# A minibinder on the helical face of FliT

The surface covered by this binder was a long helical stretch of the flagellar protein FliT from Nitrospirota, studded with leucines and flanked by arginines, together with a neighbouring patch around a tryptophan. The binder was a 72-residue miniprotein with three helices. All structures and binding outcomes described here were computed, and none was measured.

Target sequence: MSLRGGNSQADIVRLTKTAVEAAERGQWDAVARYYDERGALLAAMQTPLQEASDLLKLDEQIRDRVRTAQAVLVSLLGEAAATRQRLHGLQQRLGGQPSTPVTVSMKA

Starting binder: NFIRILYRLYEALMIYLRDFEDEYSEDDLDDMIDKLKDEGDDEGAEEVYKAKKLRRKVKKILKKAKFFFPFQ

The predicted pose of the binder on its target:
């Protein structure tokens, strides 16, 4: 039992800090994997978690970045929908048609 | 999971880009700009130019995210 590799507290801190770095780079799959691994360590932990307030601060940094990314993406989707509608209207005013299966080969 | 909403939003952008590129090539958009300018519709030409900029912006965002969301 005492021969288990690594200190669980140290591993939890490392995983959380690494998740912050991944979030700073937009590596969201990595963030999810690190949190899954952290969850397993927390579930197996037999002693009280130390530095809980510091870990919660790191978690909040990740949550802030998610909220920022979400806001940007929602805004972009709104712009995309509006822009596509405007292009369709302009194409119709020019008397042409939007690209169709008939014109696909000319586009390639 | 709070990250799942990001996956859905990136997927929506990928569908938008795919559909937009299937509908309008770069040449199609440039032709639209030229035709609108020839008709004296400078506001319309500017709208098409803004659409080109938006498409490029979405491409950059998706290219950056591709390392973490292997969508095509």

Each variant was built on the best design so far, called the reference, and compared with it.

## Along FliT's helical stretch

The first variant was R4S/L9R/K57R/F67D. The binder's Leu9 had lain against FliT's Gln70, Leu73, Val74 and Leu77, and its Lys57 against Leu76, while its Arg4 and Phe67 had no steady partners. The edits were predicted to give a better binder, which became the reference. Arg9 kept the three hydrophobic partners, presumably through its aliphatic stem, and Arg57 stayed on Leu76. The contacts offered no clear explanation for the gain.

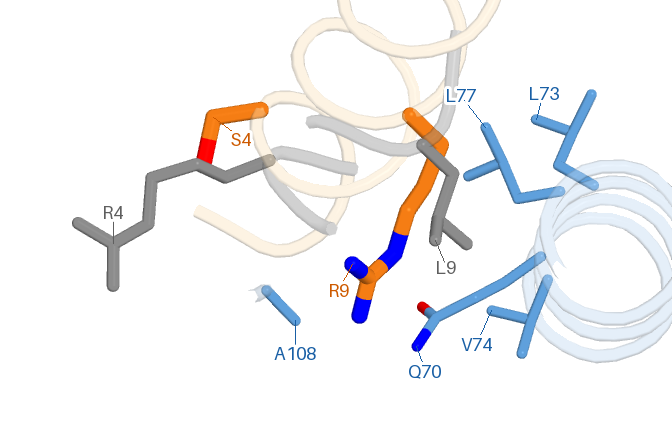
L9R and R4S near FliT's Gln70, Leu73, Val74 and Leu77, with old side chains gray, new ones orange and target residues blue. The close-ups each come from a single predicted structure, whose polar contacts are dashed; a bond that most other predictions lack is treated as absent in the text.

In F20D/G44W/A51I/R57L, the outgoing Phe20 had covered FliT's Arg84 and Leu87, Gly44 had grazed Leu90, Ala51 had met Leu87, and Arg57 had met Leu76. The model rendered this binder far less sticky. Asp20 formed a salt bridge with Arg84 but left Leu87, and Leu57 found no steady partner. Trp44 settled on Leu90 and Ile51 added Thr83, yet these perhaps could not replace the lost aromatic packing.

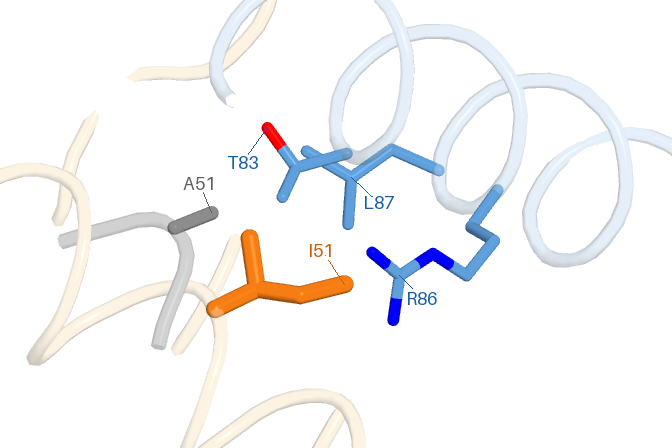
A51I beside FliT's Thr83, Arg86 and Leu87.

E23W/L54Y replaced Glu23, which had paired with FliT's Arg84, and Leu54, which had rested on Glu79 and Ala80. This variant was predicted to stick much less tightly. Trp23 lay against Arg84 and Pro101, and Tyr54 hydrogen-bonded to the target backbone at Leu76 and Ala80. Losing the salt bridge, or fitting in two bulky rings, may have cost more than those contacts returned.

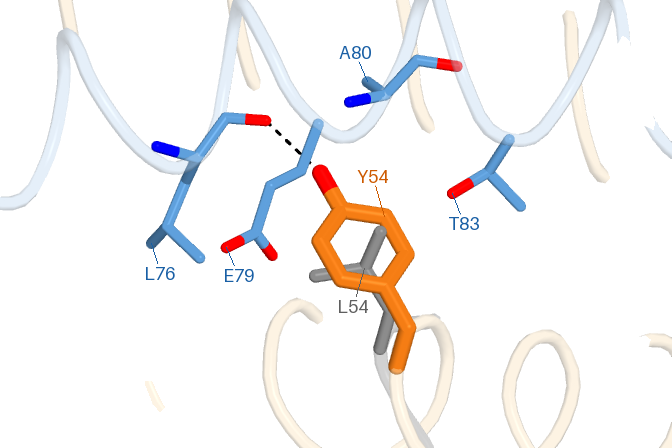
L54Y with FliT's Leu76, Glu79, Ala80 and Thr83.

## The patch around FliT's Trp28

I3L changed an isoleucine that touched FliT's Trp28, Val31 and Ala32. With it in place, computed binding was about the same as for the reference. Leu3 met the same three residues, as might be expected of an isomer, and the edit was not kept.

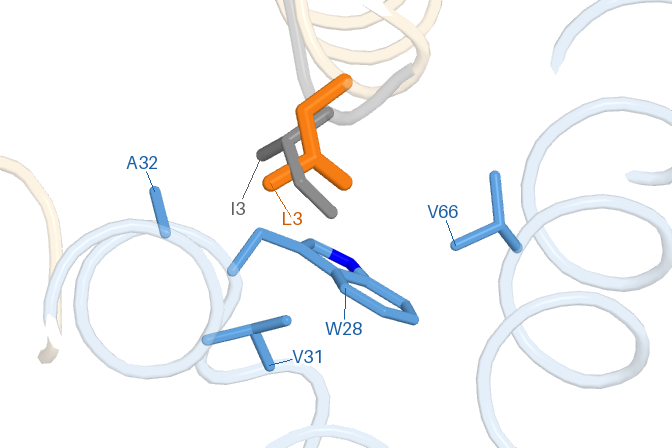
I3L among FliT's Trp28, Val31, Ala32 and Val66.

Next came L6I/R9H/A51L/F69Q. Leu6 had sat among FliT's Trp28, Val66, Ala69 and Gln70, Arg9 along Leu73, Val74 and Leu77, Ala51 on Leu87, and Phe69 on Trp28. The prediction was for much looser binding. Ile6 and Leu51 each added a partner, but His9 did not reach Leu77 and Gln69 left Trp28. Uncovering those hydrophobic residues was one plausible cost.

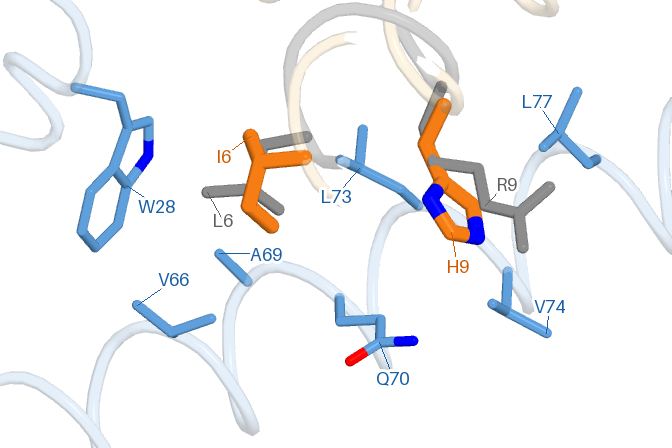
L6I and R9H with FliT's Trp28, Val66, Ala69, Gln70, Leu73, Val74 and Leu77.

F2K/E47Q/R57L/F68W removed Phe2 from FliT's Tyr35, Ile62 and Val66, Glu47 from the fringes of Arg86 and Leu90, Arg57 from Leu76, and Phe68 from Gln27. A great deal of predicted affinity was lost. Gln47 touched Arg86 and Trp68 hydrogen-bonded to the Gly26 backbone, while Leu57 only brushed Leu76. Lys2 gave up the hydrophobic cluster and sat near the target's Arg63, where like charges probably repelled.

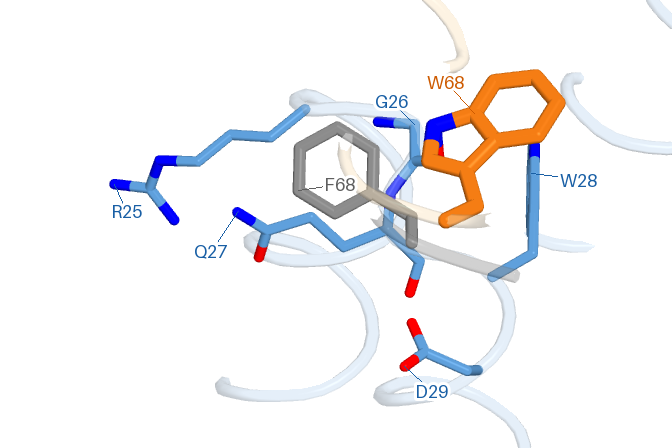
F68W against FliT's Gly26, Gln27, Trp28 and Asp29.

## The binder's second helix and adjoining loop

In Y24I/L36Q/E39S/F68V, the original Tyr24 had touched FliT's Leu87 and hydrogen-bonded to Gln91. Leu36 had covered Leu90 and Leu94, Glu39 had skimmed Leu94, and Phe68 had met Gln27. The edits were predicted to leave binding essentially unchanged, and the reference stood. Ile24 kept only Leu87, Gln36 kept only Leu94, and Ser39 had no steady partner. Val68 made a main-chain hydrogen bond with the target's Asp29, which may have offset the losses.

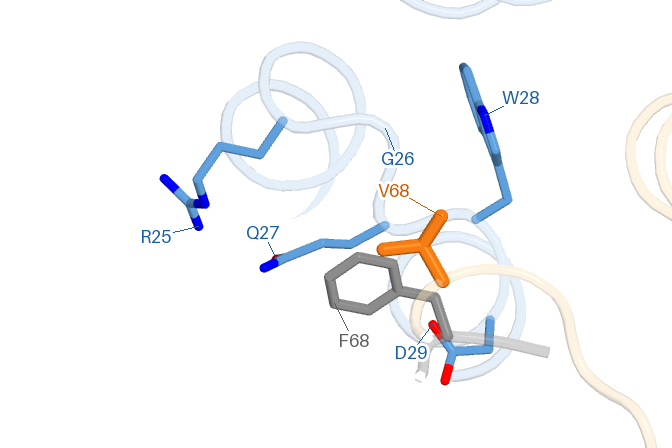
F68V against FliT's Gly26, Gln27, Trp28 and Asp29.

Y24F/L36F revisited Tyr24, on FliT's Leu87 and Gln91, and Leu36, on Leu90 and Leu94. The pair made the modelled binder stickier and became the reference. Phe24 gave up the hydrogen bond but spanned Leu87, His88 and Gln91, while Phe36 added Arg93 to its partners. Broad nonpolar rings apparently suited this leucine-rich end, though their separate contributions were unknown.

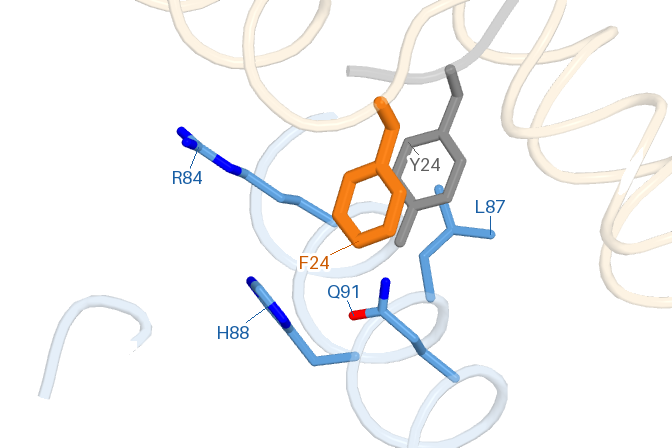
Y24F with FliT's Arg84, Leu87, His88 and Gln91.

## The middle of the interface

M14L altered a methionine with no steady contact to FliT. The binder was predicted to stick less tightly, and the edit was dropped. Leu14 made no steady contact either, so the interface did not explain the loss; packing within the binder may have been responsible.

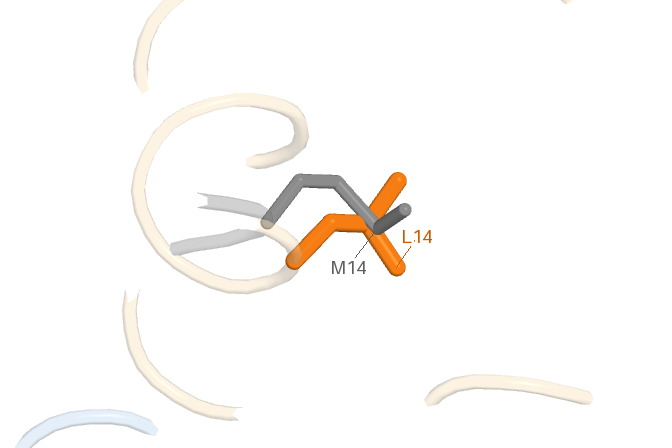
M14L, with no target residue close enough to be drawn.

Y16K/D19S took out Tyr16, which had stretched across FliT's Leu77, Ala80, Ala81 and Arg84, and Asp19, which had just reached Arg84. With these edits, computed binding was weaker than for the reference. Lys16 held only Leu77, and Ser19 had no steady partner. The two alanines offer a flat surface that a ring probably covers better than a flexible, charged chain.

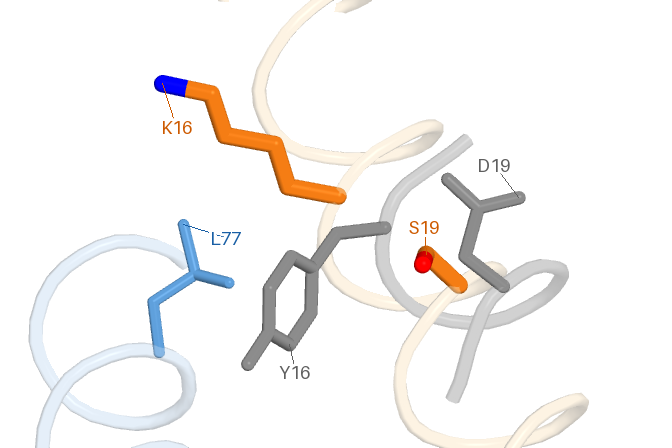
Y16K and D19S near FliT's Leu77, with the old binder laid onto the new pose.

Y16R/E47F replaced the same tyrosine along with Glu47, which by then paired with FliT's Arg86 and touched Leu90. This variant was also expected to be looser, and its pose shifted. Arg16 likewise retained only Leu77. Phe47 spread over Thr83, Arg86, Leu87 and Leu90, but that packing apparently did not make up for the missing tyrosine and salt bridge.

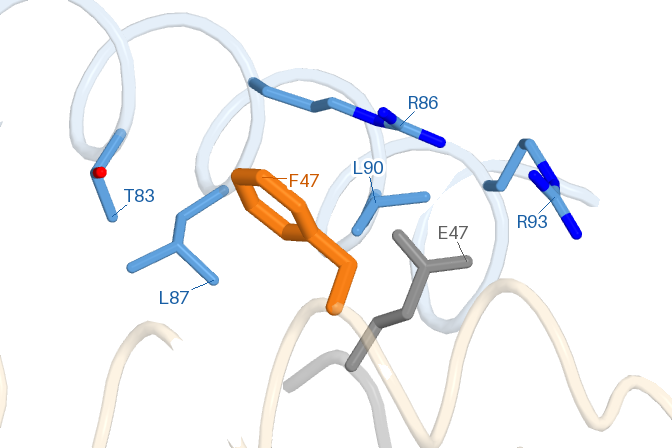
E47F with FliT's Thr83, Arg86, Leu87, Leu90 and Arg93.

Before R9L/K35I/D41Y/A51F, Arg9 lay on FliT's Leu73 and Val74, Lys35 on Leu94 and Ala51 on Leu87, while Asp41 paired with Arg93. Predicted affinity fell. Leu9 traded Val74 for Gln70, Ile35 stayed on Leu94, and Tyr41 touched Arg93 without a salt bridge. Phe51 reached as far as Leu90, which the binder's Glu47 and Val48 both left, suggesting that the ring crowded its neighbours.

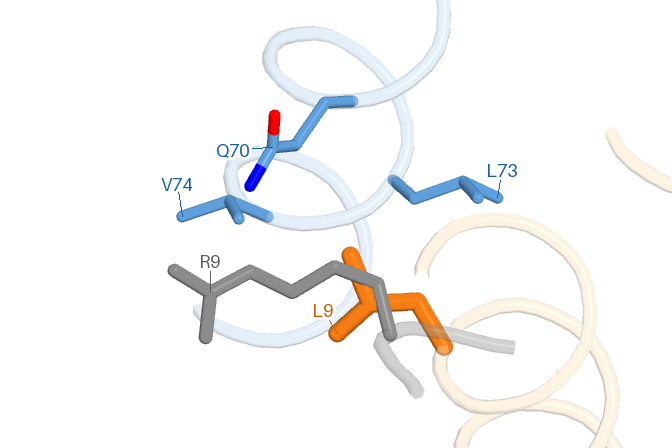
R9L beside FliT's Gln70, Leu73 and Val74.

F20R/F36L removed two rings, Phe20 from FliT's Thr83, Arg84 and Leu87, and Phe36 from Leu90, Arg93 and Leu94. The result was predicted to be a poorer binder. Arg20 retained only Arg84, a residue of like charge, and Leu36 fell short of Arg93. Like aspartate earlier, arginine at position 20 left Leu87, hinting that hydrophobic cover mattered more there than either charge.

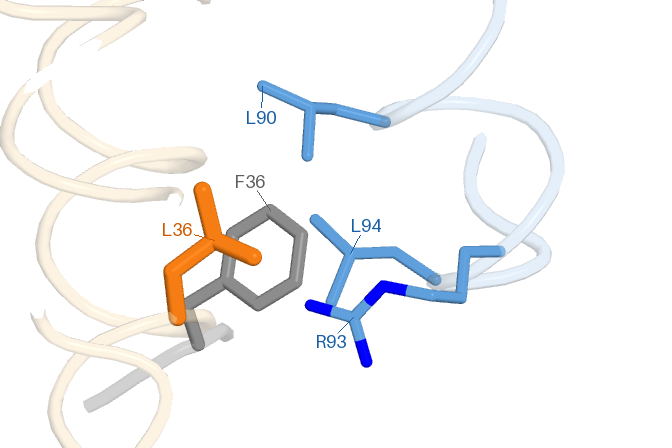
F36L with FliT's Leu90, Arg93 and Leu94.

## The binder's N-terminal end

In F2V/L13I/D41Y/A51R, the departing Phe2 had touched FliT's Tyr35, Ile62, Arg63 and Val66, Leu13 had touched Leu76 and Leu77, Asp41 had paired with Arg93, and Ala51 had met Leu87. The model made this binder far less sticky and moved its pose. Val2 kept only Arg63, Ile13 exchanged Leu76 for Leu73, Tyr41 lost the salt bridge, and Arg51 brought positive charge close to Arg84. Any of these could have contributed.

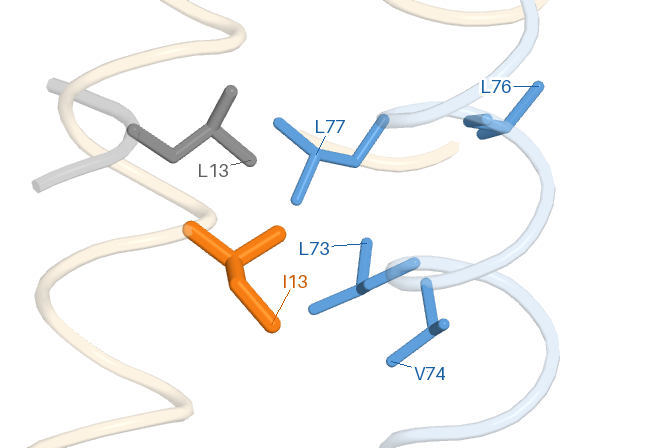
L13I among FliT's Leu73, Val74, Leu76 and Leu77.

Y10I replaced a tyrosine that only grazed FliT's Leu73. This single edit was predicted to loosen the binder's grip. Ile10 rested against both Gln70 and Leu73, but the binder's Phe2, Ile5 and Leu6 lost the target's Val66, Gln70 and Ala69, respectively. Closer local packing seemed to have come at the expense of the neighbouring turns.

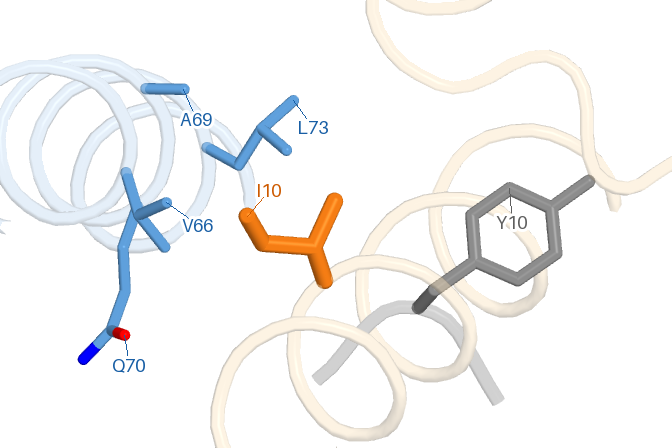
Y10I with FliT's Val66, Ala69, Gln70 and Leu73.

I3L was then tried on the current reference, where Ile3 touched only FliT's Val31. With it in place, computed binding was stronger, and this became the reference. Leu3 reached Trp28, Ala32 and Val66, while the binder's Arg9 and Tyr10 gained Gln70 and Leu73. Leucine had earlier merely duplicated isoleucine's contacts, so its value probably depended on how the rest of the binder was seated.

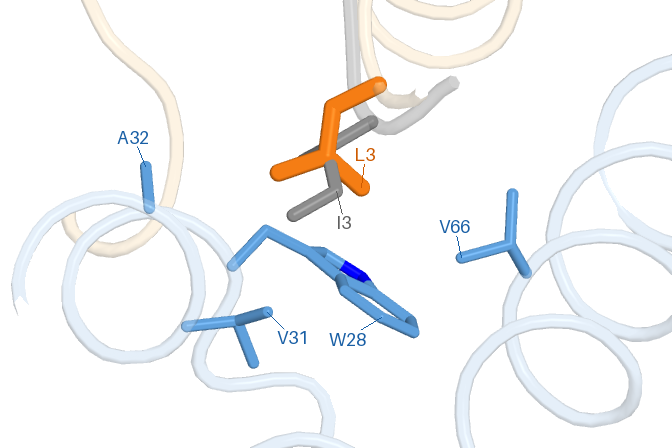
I3L with FliT's Trp28, Val31, Ala32 and Val66.

L3I/L6F/Y16Q/G44A changed Leu3, on FliT's Trp28, Ala32 and Val66; Leu6, on Trp28, Val66, Ala69 and Gln70; Tyr16, on Leu77, Ala80, Ala81 and Arg84; and Gly44, at the edge of Leu90 and Arg93. The prediction was for far looser binding. Phe6 and Ala44 kept their predecessors' partners, but Ile3 left Trp28 and Val66, and Gln16 held only Leu77. The binder's Arg9 also came off Leu73 and Val74, so packing probably suffered along much of the helix.

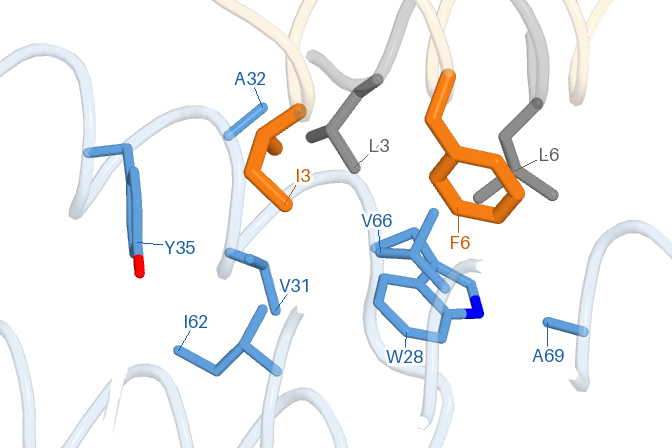
L6F and L3I among FliT's Trp28, Val31, Ala32, Tyr35, Ile62, Val66 and Ala69.

## What FliT asks of a binder

The best design carried I3L/R4S/L9R/Y24F/L36F/K57R/F67D. It was predicted to bind far better than the starting design, with a confidently modelled interface.

Final binder: NFLSILYRRYEALMIYLRDFEDEFSEDDLDDMIDKFKDEGDDEGAEEVYKAKKLRRRVKKILKKAKDFFPFQ

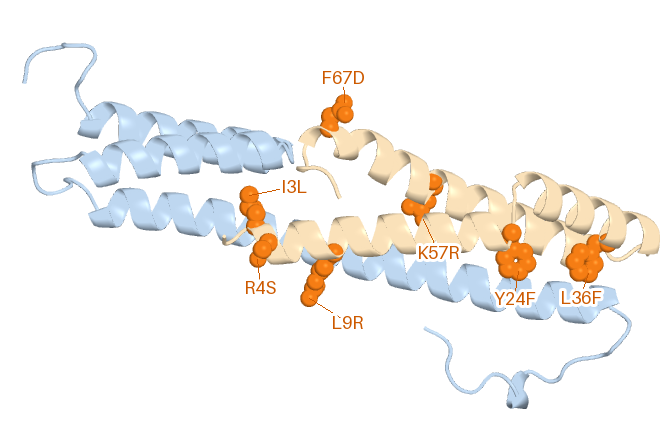
The final complex, with FliT pale blue, the binder pale orange and side chains that differ from the start as orange spheres.

The predictions favored hydrophobic cover along the whole site. At one end, the binder's Phe2, Leu3 and Leu6 filled the patch around FliT's Trp28, Tyr35 and Val66. In the middle, its Arg9 and Leu13 lay along the target's Leu73 to Leu77. Aromatic rings at binder positions 16, 20, 24 and 36 then covered the surface out to Leu94, with a small alanine at position 51 beside FliT's Leu87.

They also favored keeping complementary charges along the edges: the binder's Glu23, Asp41 and Glu47 opposite FliT's Arg84, Arg93 and Arg86, and its Arg57 opposite Glu79.

The changes to avoid, on these predictions, were giving up the rings at binder positions 2, 10, 16 or 20, enlarging Ala51, trading salt bridges for bulk, and placing positive charge beside FliT's Arg63 or Arg84. Most of that evidence came from combined edits, so it pointed to patterns more firmly than to individual residues. Even the binder's Met14, which made no steady contact with the target, was better left alone than changed to leucine.